# Reading a Nanobody Interface on a DJ-1/PfpI Family Protein

Begin with a tryptophan. It stands in a loop of the target, a bacterial DJ-1/PfpI family protein, offering a broad, flat, mostly nonpolar surface. Around it lie prolines, an alanine and a valine, with glycine-rich stretches nearby where the backbone is exposed. What should a binder bring to such a place?

The binder here is a nanobody, which meets its target mainly through three loops, CDR1, CDR2 and CDR3. Each step makes one or two mutations in the template, the best design so far. Both the structures and the shifts in binding are computed, by a model that scores predicted interfaces; nothing is measured in a laboratory.

Target sequence: MRAGDFDAVFYPGGHGPLWDLAEDAQSIALIEKTFAAKKPPALVCHAPGVLRHAKAPGGEPLVKGRKVTGFTNSEEEGVQLTQVVPFLVEDMLKTNGGEYPKGADWAPFVLTDGALVTGQNPASSEPAAKAMLQLLG

Starting nanobody: QVQLQESGGGLVQPGGSLRLSCAASGDISDIIYAGWYRQSPGKQRELVATIDLGGSPFHVYSVKGRFTISRENAKNAWYLQMNSLKPEDTGVYYCHAIYYGGGKSWGQGTQVTVSS

Computed backbone of the complex, before any changes:
Amino acid sequence: MRAGDFDAVFYPGGHGPLWDLAEDAQSIALIEKTFAAKKPPALVCHAPGVLRHAKAPGGEPLVKGRKVTGFTNSEEEGVQLTQVVPFLVEDMLKTNGGEYPKGADWAPFVLTDGALVTGQNPASSEPAAKAMLQLLG
Amino acid sequence: QVQLQESGGGLVQPGGSLRLSCAASGDISDIIYAGWYRQSPGKQRELVATIDLGGSPFHVYSVKGRFTISRENAKNAWYLQMNSLKPEDTGVYYCHAIYYGGGKSWGQGTQVTVSS
Repeated sequence: MRAGDFDAVFYPGGHGPLWDLAEDAQSIALIEKTFAAKKPPALVCHAPGVLRHAKAPGGEPLVKGRKVTGFTNSEEEGVQLTQVVPFLVEDMLKTNGGEYPKGADWAPFVLTDGALVTGQNPASSEPAAKAMLQLLG
Repeated sequence: QVQLQESGGGLVQPGGSLRLSCAASGDISDIIYAGWYRQSPGKQRELVATIDLGGSPFHVYSVKGRFTISRENAKNAWYLQMNSLKPEDTGVYYCHAIYYGGGKSWGQGTQVTVSS
């Protein structure tokens, strides 16, 4: 996946970002800029993993204190990739201080915190997109 | 719940290609993750690739760059294009589905043999 392949408006997910985008300095800088501009992307499934190393201006994790969700530990176990992925999205968000609610596995679950929209799993993609469009007005 | 049937397996020489198909007996729009697993002789069944509802694929490291999963909702099917096959890829390949609400189903398997 190349840096130009992701949309600053909506990140639909997939496992790939856990290995490349989460660790890529250009991606991290872009994420930080979108949050500073108060236009964060919508992030679904594993896409919240791109926030792993992103920082607020004061140096603390960007997700700290924000309502945020993403692919759950039990969903990762359900696809049998717990031992394969470099980190678990649920654990990462909690460890970085995010307020992490979740719904039932494989059911739609979308969360809005100001302009930030996150969705738990691929079933959440359409509702997350709708929520983002409603915020743009 | 749909029934899943694999096809496209067979005998092929190293370096060859095969395309596996998973046909579902009905609409697959409720399938959140469509996947392929394989079981090599004497080993446990392991994930090969998945593709989610939105078409986002994932391939395990051992097949990345050689295998490509794809999904055609209009045909109620998904596929595994297998290129540059190696003897280590020999095994029974199963398609697998995870549905809205957490239900799961498996196909019966198709044999892939990569041998000189």

Residues are numbered sequentially along each chain. The tryptophan is the target's Trp106. In the starting model, the binder's Ile32, Tyr33 and Ile98 rest against it, while Phe58 reaches the target's His15, Trp19 and Leu81.

## Leucine in place of Ser56

Ser56 sits in CDR2. What happens when this small polar residue becomes leucine?

The mutation is predicted to be beneficial, and leucine joins the template. Ser56 only grazes the target's Gly13 and Gly14. Leu56 settles against Pro12 and Gly13 instead. A likely reason is that the larger, nonpolar side chain covers more of this surface than serine can.

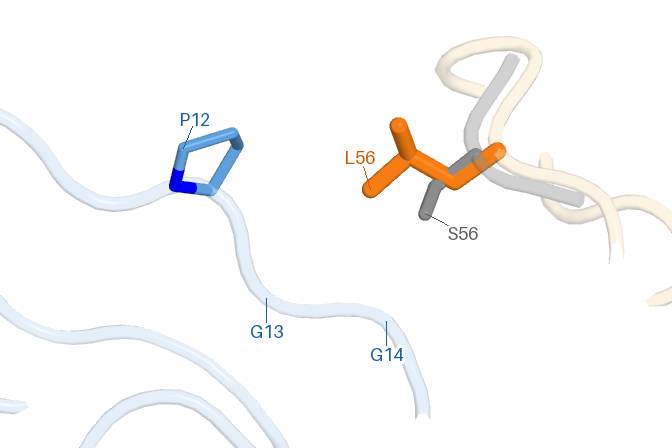
Leucine in place of Ser56, with the old side chain in gray, the new one in orange, and the target's Pro12, Gly13 and Gly14 in blue. Dashes in these pictures mark polar contacts in a single prediction; the text counts only contacts that most of the models share.

## Arginine in place of Ile32

Now to CDR1. Can position 32 take a long, positively charged side chain?

The modelled interface deteriorates badly, so the template keeps Ile32. That isoleucine lies against the target's Trp106, Pro122 and Ala123. With arginine, the model finds no placement it trusts, so there are no new contacts to read. The inference is that a charge is poorly suited to such a nonpolar patch.

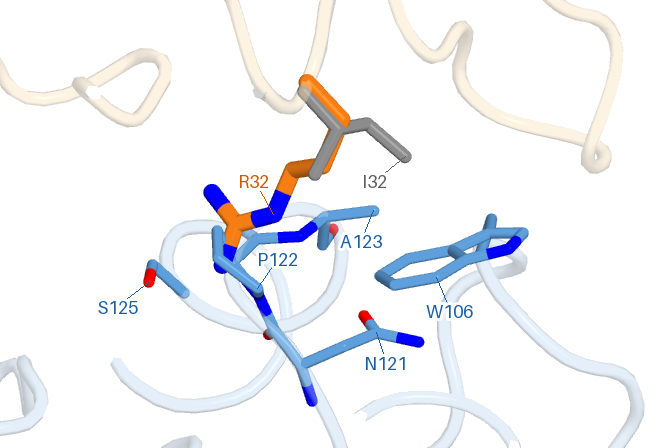
Arginine in place of Ile32, laid onto the earlier design's pose, with the target's Trp106, Asn121, Pro122, Ala123 and Ser125.

## Phenylalanine in place of Tyr99

Tyr99 is in CDR3. What does it matter if the ring stays and the hydroxyl goes?

Very little: the mutation is predicted to be neutral, and the template stays as it is. Tyr99 makes only slight contact with the target's Trp106, and Phe99 does the same. The hydroxyl therefore seems to contribute little to the predicted binding.

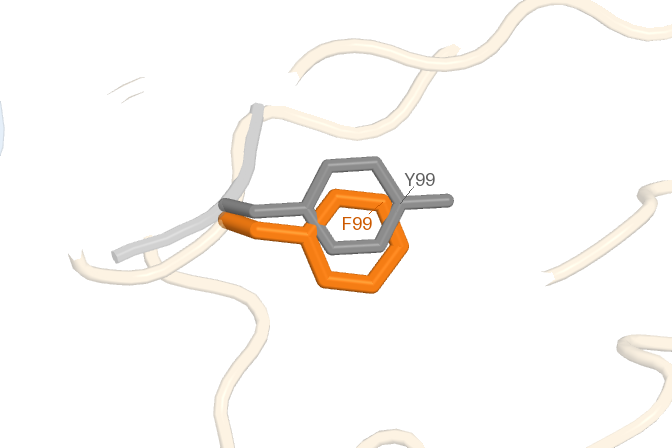
Phenylalanine in place of Tyr99, with no target residue close enough to be drawn.

## Tyrosine in place of Gly101

Two positions along CDR3, Gly101 has no side chain at all. What does a large aromatic one do here?

It is predicted to be advantageous, and Tyr101 enters the template beside Leu56. Gly101 already shares a backbone-to-backbone hydrogen bond with the target's Trp106. Tyr101 keeps that bond and adds contact with Ala107 and Pro108. The gain plausibly comes from the new ring covering surface that glycine leaves bare.

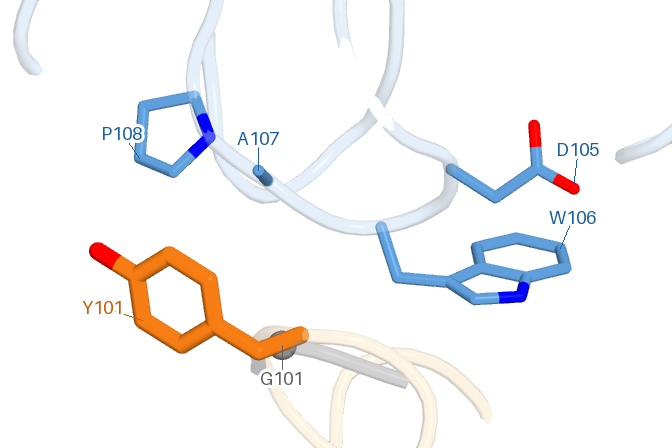
Tyrosine in place of Gly101, with the target's Asp105, Trp106, Ala107 and Pro108.

## Histidine in place of Tyr99

Back to position 99, where phenylalanine has been tried. Does histidine, a smaller and more polar ring, behave the same way?

It does not; this mutation is predicted to be deleterious, and Tyr99 stays. Yet the local contact looks unchanged, since His99 grazes Trp106 just as tyrosine does. The differences appear elsewhere in the binder: Ile32 and Leu53 each lose the target's Pro122, and Tyr33 loses Val79. Histidine's greater polarity may disturb the loops around it, but the contacts alone cannot show that.

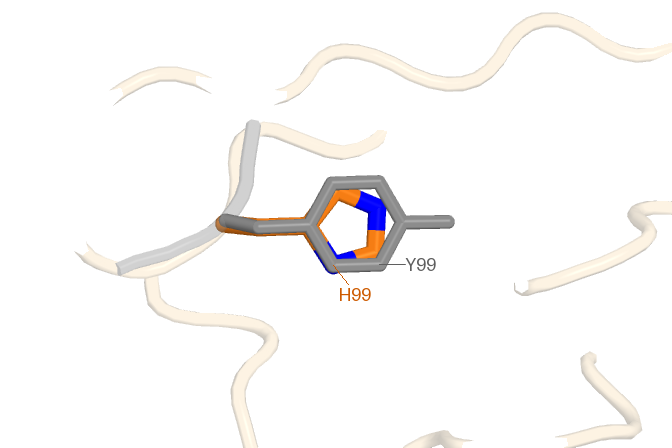
Histidine in place of Tyr99, with no target residue close enough to be drawn.

## Tyrosine in place of Leu53

Tyrosine serves well at position 101. Does it also suit position 53, in CDR2?

Here it is predicted to be severely damaging, and the template retains Leu53. The leucine rests on the target's Pro122. For the tyrosine variant the model offers no reliable placement, so its contacts cannot be compared. Tyrosine is bulkier and more polar than leucine, and perhaps this spot has no room for it.

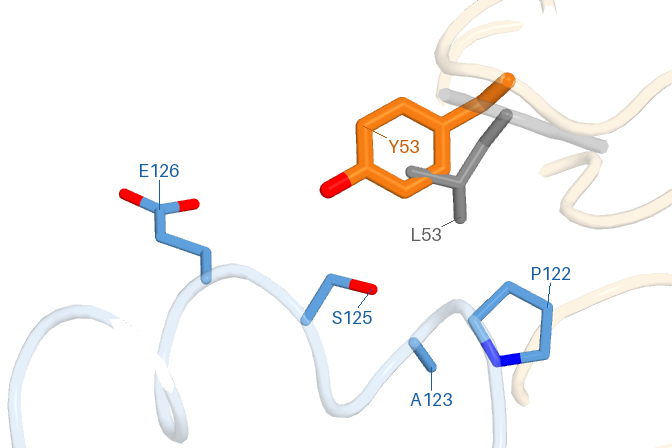
Tyrosine in place of Leu53, laid onto the earlier design's pose, with the target's Pro122, Ala123, Ser125 and Glu126.

## Proline in place of Tyr100

Return to CDR3. What if Tyr100 gives way to the compact, rigid proline?

The change is tolerated, with no real shift in predicted binding, and Tyr100 remains in the template. This is a puzzle, because Tyr100 touches the target's Pro108 and Ala123, whereas Pro100 has only a glancing contact with Trp106. Contact is lost without a predicted penalty, and the model's contacts do not say what makes up for it.

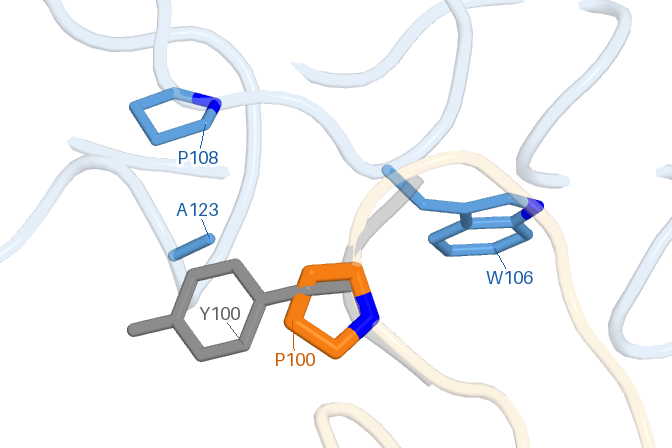
Proline in place of Tyr100, with the target's Trp106, Pro108 and Ala123.

## Methionine in place of Tyr100

And if the same tyrosine becomes methionine, which is nonpolar, flexible and not aromatic?

The modelled interface improves, so Met100 is carried forward with Leu56 and Tyr101. Met100 holds on to the target's Ala123 but gives up Pro108, while Ile32, in CDR1, gains contact with Asn121. A flexible nonpolar side chain may simply sit more comfortably here, although the local contacts by themselves would not forecast a gain.

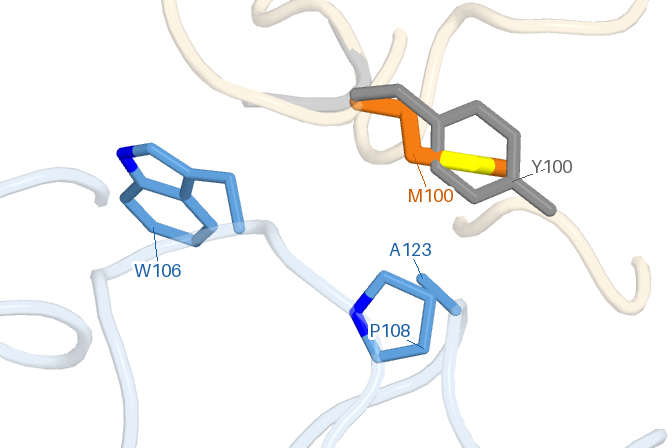
Methionine in place of Tyr100, with the target's Trp106, Pro108 and Ala123.

## Isoleucine in place of Leu53, with asparagine in place of Tyr101

Two mutations now arrive together, one in CDR2 and one in CDR3. How does the pair fare?

It is predicted to be strongly deleterious, and the template keeps both Leu53 and Tyr101. Ile53 still rests on the target's Pro122. Asn101 has no lasting contact, so the backbone hydrogen bond with Trp106 and the cover over Ala107 and Pro108 both vanish. The binder's Tyr37 does gain a hydrogen bond from its side chain to the backbone of Val79, evidently not enough to compensate. The loss at 101 is the more visible change, but the pair cannot tell us how much each mutation costs.

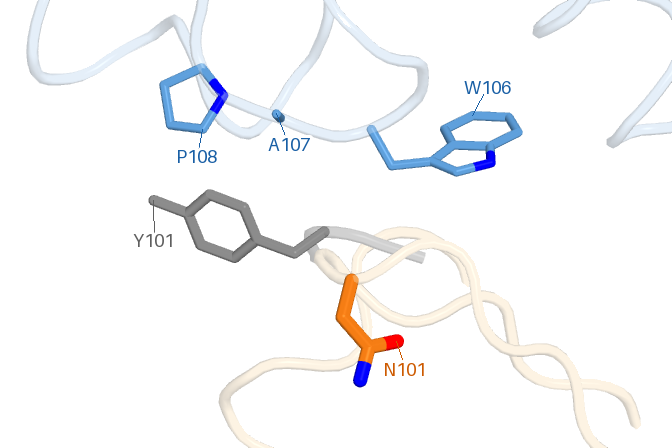
Asparagine in place of Tyr101, with the target's Trp106, Ala107 and Pro108.

## Valine in place of Ile32, with arginine in place of Lys104

Another pair: a slightly smaller nonpolar residue in CDR1, and one positive charge exchanged for another in CDR3. What do they do together?

Together they are predicted to be beneficial, and both join the template. Val32 keeps the target's Pro122 but loses Trp106, Asn121 and Ala123. Lys104 merely brushes Gly78, whereas the side chain of Arg104 hydrogen-bonds to that glycine's backbone and lies against it. The new bond is a plausible source of the gain, but neither mutation is tested alone, so the credit stays undivided.

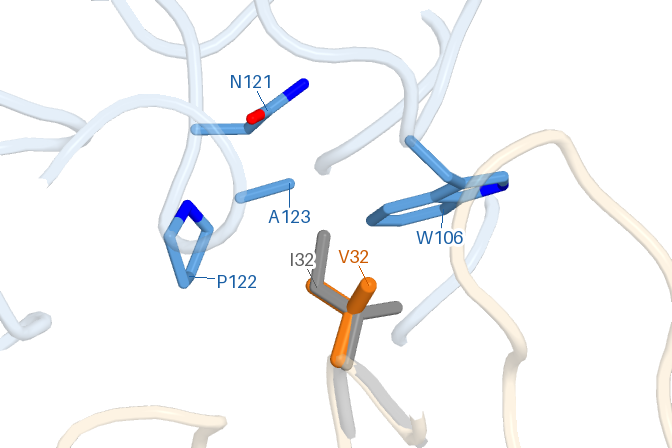
Valine in place of Ile32, with the target's Trp106, Asn121, Pro122 and Ala123.

## Valine in place of Tyr33

Valine now sits at position 32. Can it also replace the tyrosine next door?

That is predicted to be damaging, so Tyr33 stays. The tyrosine reaches four target residues, Phe71, Val79, Trp106 and Pro122; Val33 keeps only Trp106. The natural inference is size: valine is nonpolar enough for the site but too small to span it.

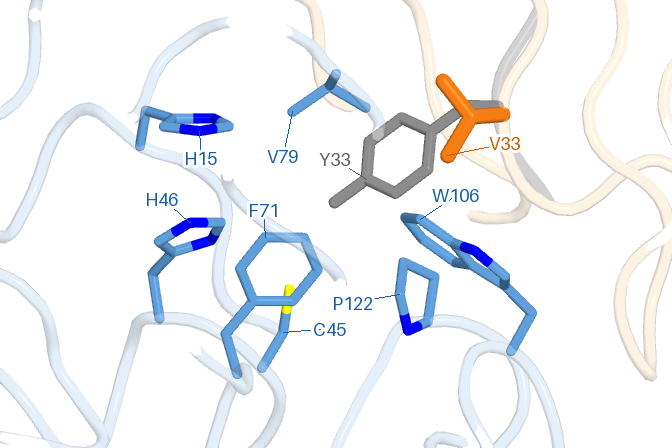
Valine in place of Tyr33, with the target's His15, Cys45, His46, Phe71, Val79, Trp106 and Pro122.

## Leucine in place of Arg104

What if Arg104 is exchanged for leucine, which has bulk but no charge and no polar group?

The modelled interface deteriorates sharply, and arginine remains in the template. Arg104 both hydrogen-bonds to the backbone of the target's Gly78 and rests against it. The leucine variant yields no dependable pose. Leucine's side chain cannot form hydrogen bonds, which may be why it fails as a substitute.

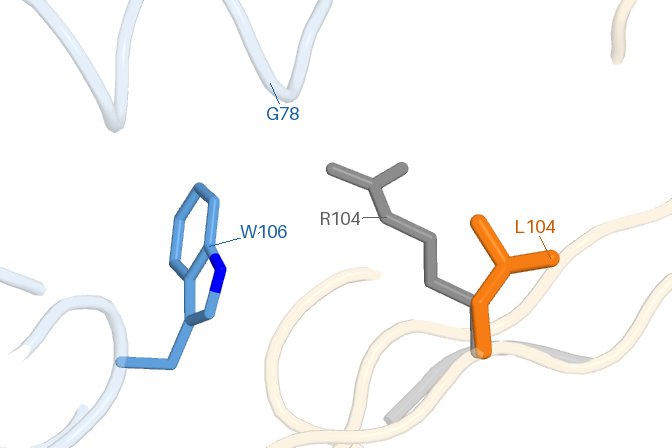
Leucine in place of Arg104, laid onto the earlier design's pose, with the target's Gly78 and Trp106.

## Threonine in place of Arg104

Threonine, unlike leucine, can form a hydrogen bond through its side chain. Is that enough at position 104?

Apparently not: this too is predicted to be heavily deleterious, and the template is unchanged. Thr104 touches the target's Val79 and makes no hydrogen bond to Gly78. The whole binder also adopts a different pose, so a residue-by-residue comparison has limited meaning. Threonine is much shorter than arginine and uncharged, and either difference could matter.

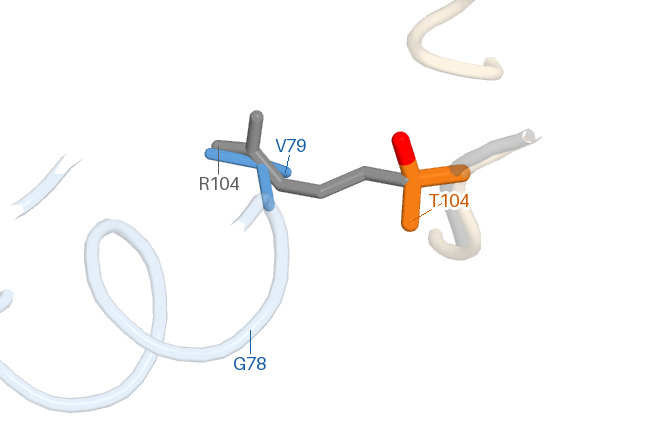
Threonine in place of Arg104, with the old binder laid onto the new pose and the target's Gly78 and Val79.

## Asparagine in place of Asp52

Asparagine is nearly the same size and shape as aspartate but lacks its negative charge. Does CDR2 notice the difference at position 52?

It does, and strongly: the mutation is predicted to be very damaging, and Asp52 stays. The aspartate rests against the target's Pro122, while the asparagine variant has no pose the model trusts. The charge seems to matter, but a contact with proline does not explain why.

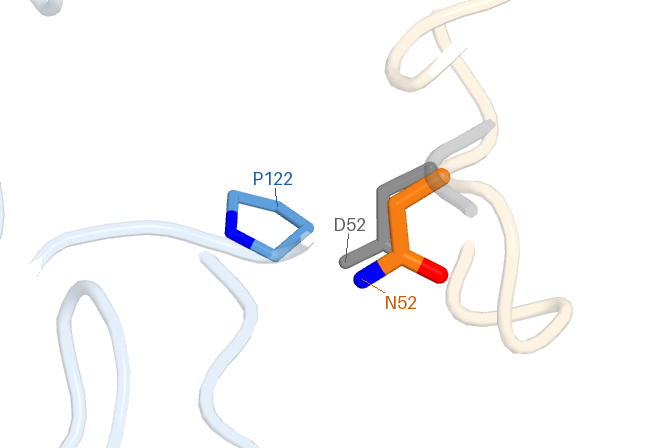
Asparagine in place of Asp52, laid onto the earlier design's pose, with the target's Pro122.

## Phenylalanine in place of Tyr33, with glycine in place of Arg104

At position 99, tyrosine gives way to phenylalanine without trouble. What happens at position 33, when Arg104 becomes glycine in the same step?

The pair is predicted to be highly deleterious, and neither mutation is kept. The binder shifts to another pose, in which Phe33 lies against the target's Gly13 and Gly14, and the backbone of Gly104 hydrogen-bonds to Gln80. Losing Arg104 may well be enough to cause this, since leucine and threonine each fare badly there alone. What Phe33 contributes remains unknown.

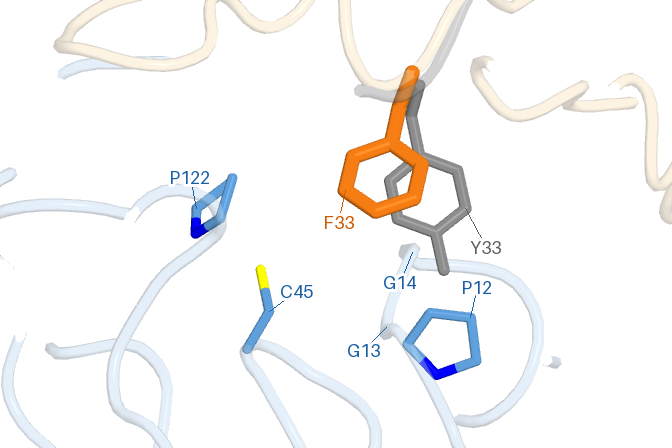
Phenylalanine in place of Tyr33, with the old binder laid onto the new pose and the target's Pro12, Gly13, Gly14, Cys45 and Pro122.

## The design that remains

The best design is thus the template with Val32, Leu56, Met100, Tyr101 and Arg104, and its predicted binding is far better than the starting design's. In its final model, Met100 touches both Pro108 and Ala123 of the target.

Final nanobody: QVQLQESGGGLVQPGGSLRLSCAASGDISDIVYAGWYRQSPGKQRELVATIDLGGLPFHVYSVKGRFTISRENAKNAWYLQMNSLKPEDTGVYYCHAIYMYGGRSWGQGTQVTVSS

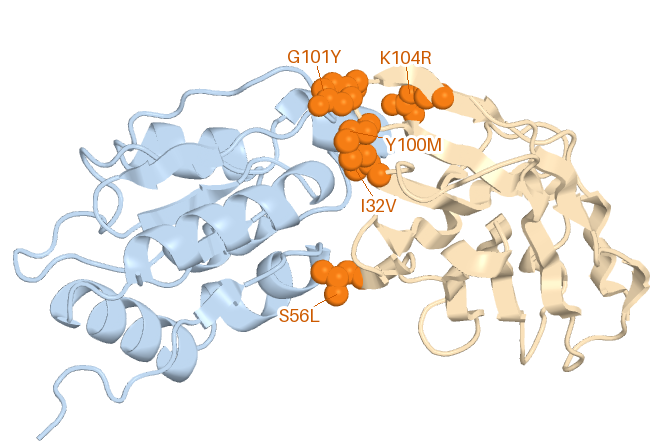
The whole final complex, with the target in pale blue, the binder in pale orange, and the side chains that differ from the start as orange spheres.

## What this target wants from a binder

Around the target's Trp106 and Pro122, the predictions favor nonpolar and aromatic cover. Position 33 wants tyrosine, whose reach valine cannot match; phenylalanine is untested there on its own. Position 32 favors a compact nonpolar residue and rejects arginine, though valine's own share of the gain is unresolved. Position 53 favors leucine over tyrosine, while isoleucine remains an open question. Asp52 is best left alone, even though its contacts do not reveal why.

At the edges, the predictions reward filling thinly covered ground: leucine at 56 over Pro12 and Gly13, and tyrosine at 101 over Ala107 and Pro108. Methionine is the best of the three residues seen at 100, and position 99 accepts tyrosine or phenylalanine but not histidine.

Position 104 favors arginine, which hydrogen-bonds to the backbone of Gly78. Leucine and threonine both fail there, though arginine's advantage over the original lysine is seen only alongside Val32. The broad counsel of these predictions is to match nonpolar surface with nonpolar side chains of the right size, to keep the arginine at the exposed backbone, and to avoid placing charge against the proline and tryptophan patch without a tested reason.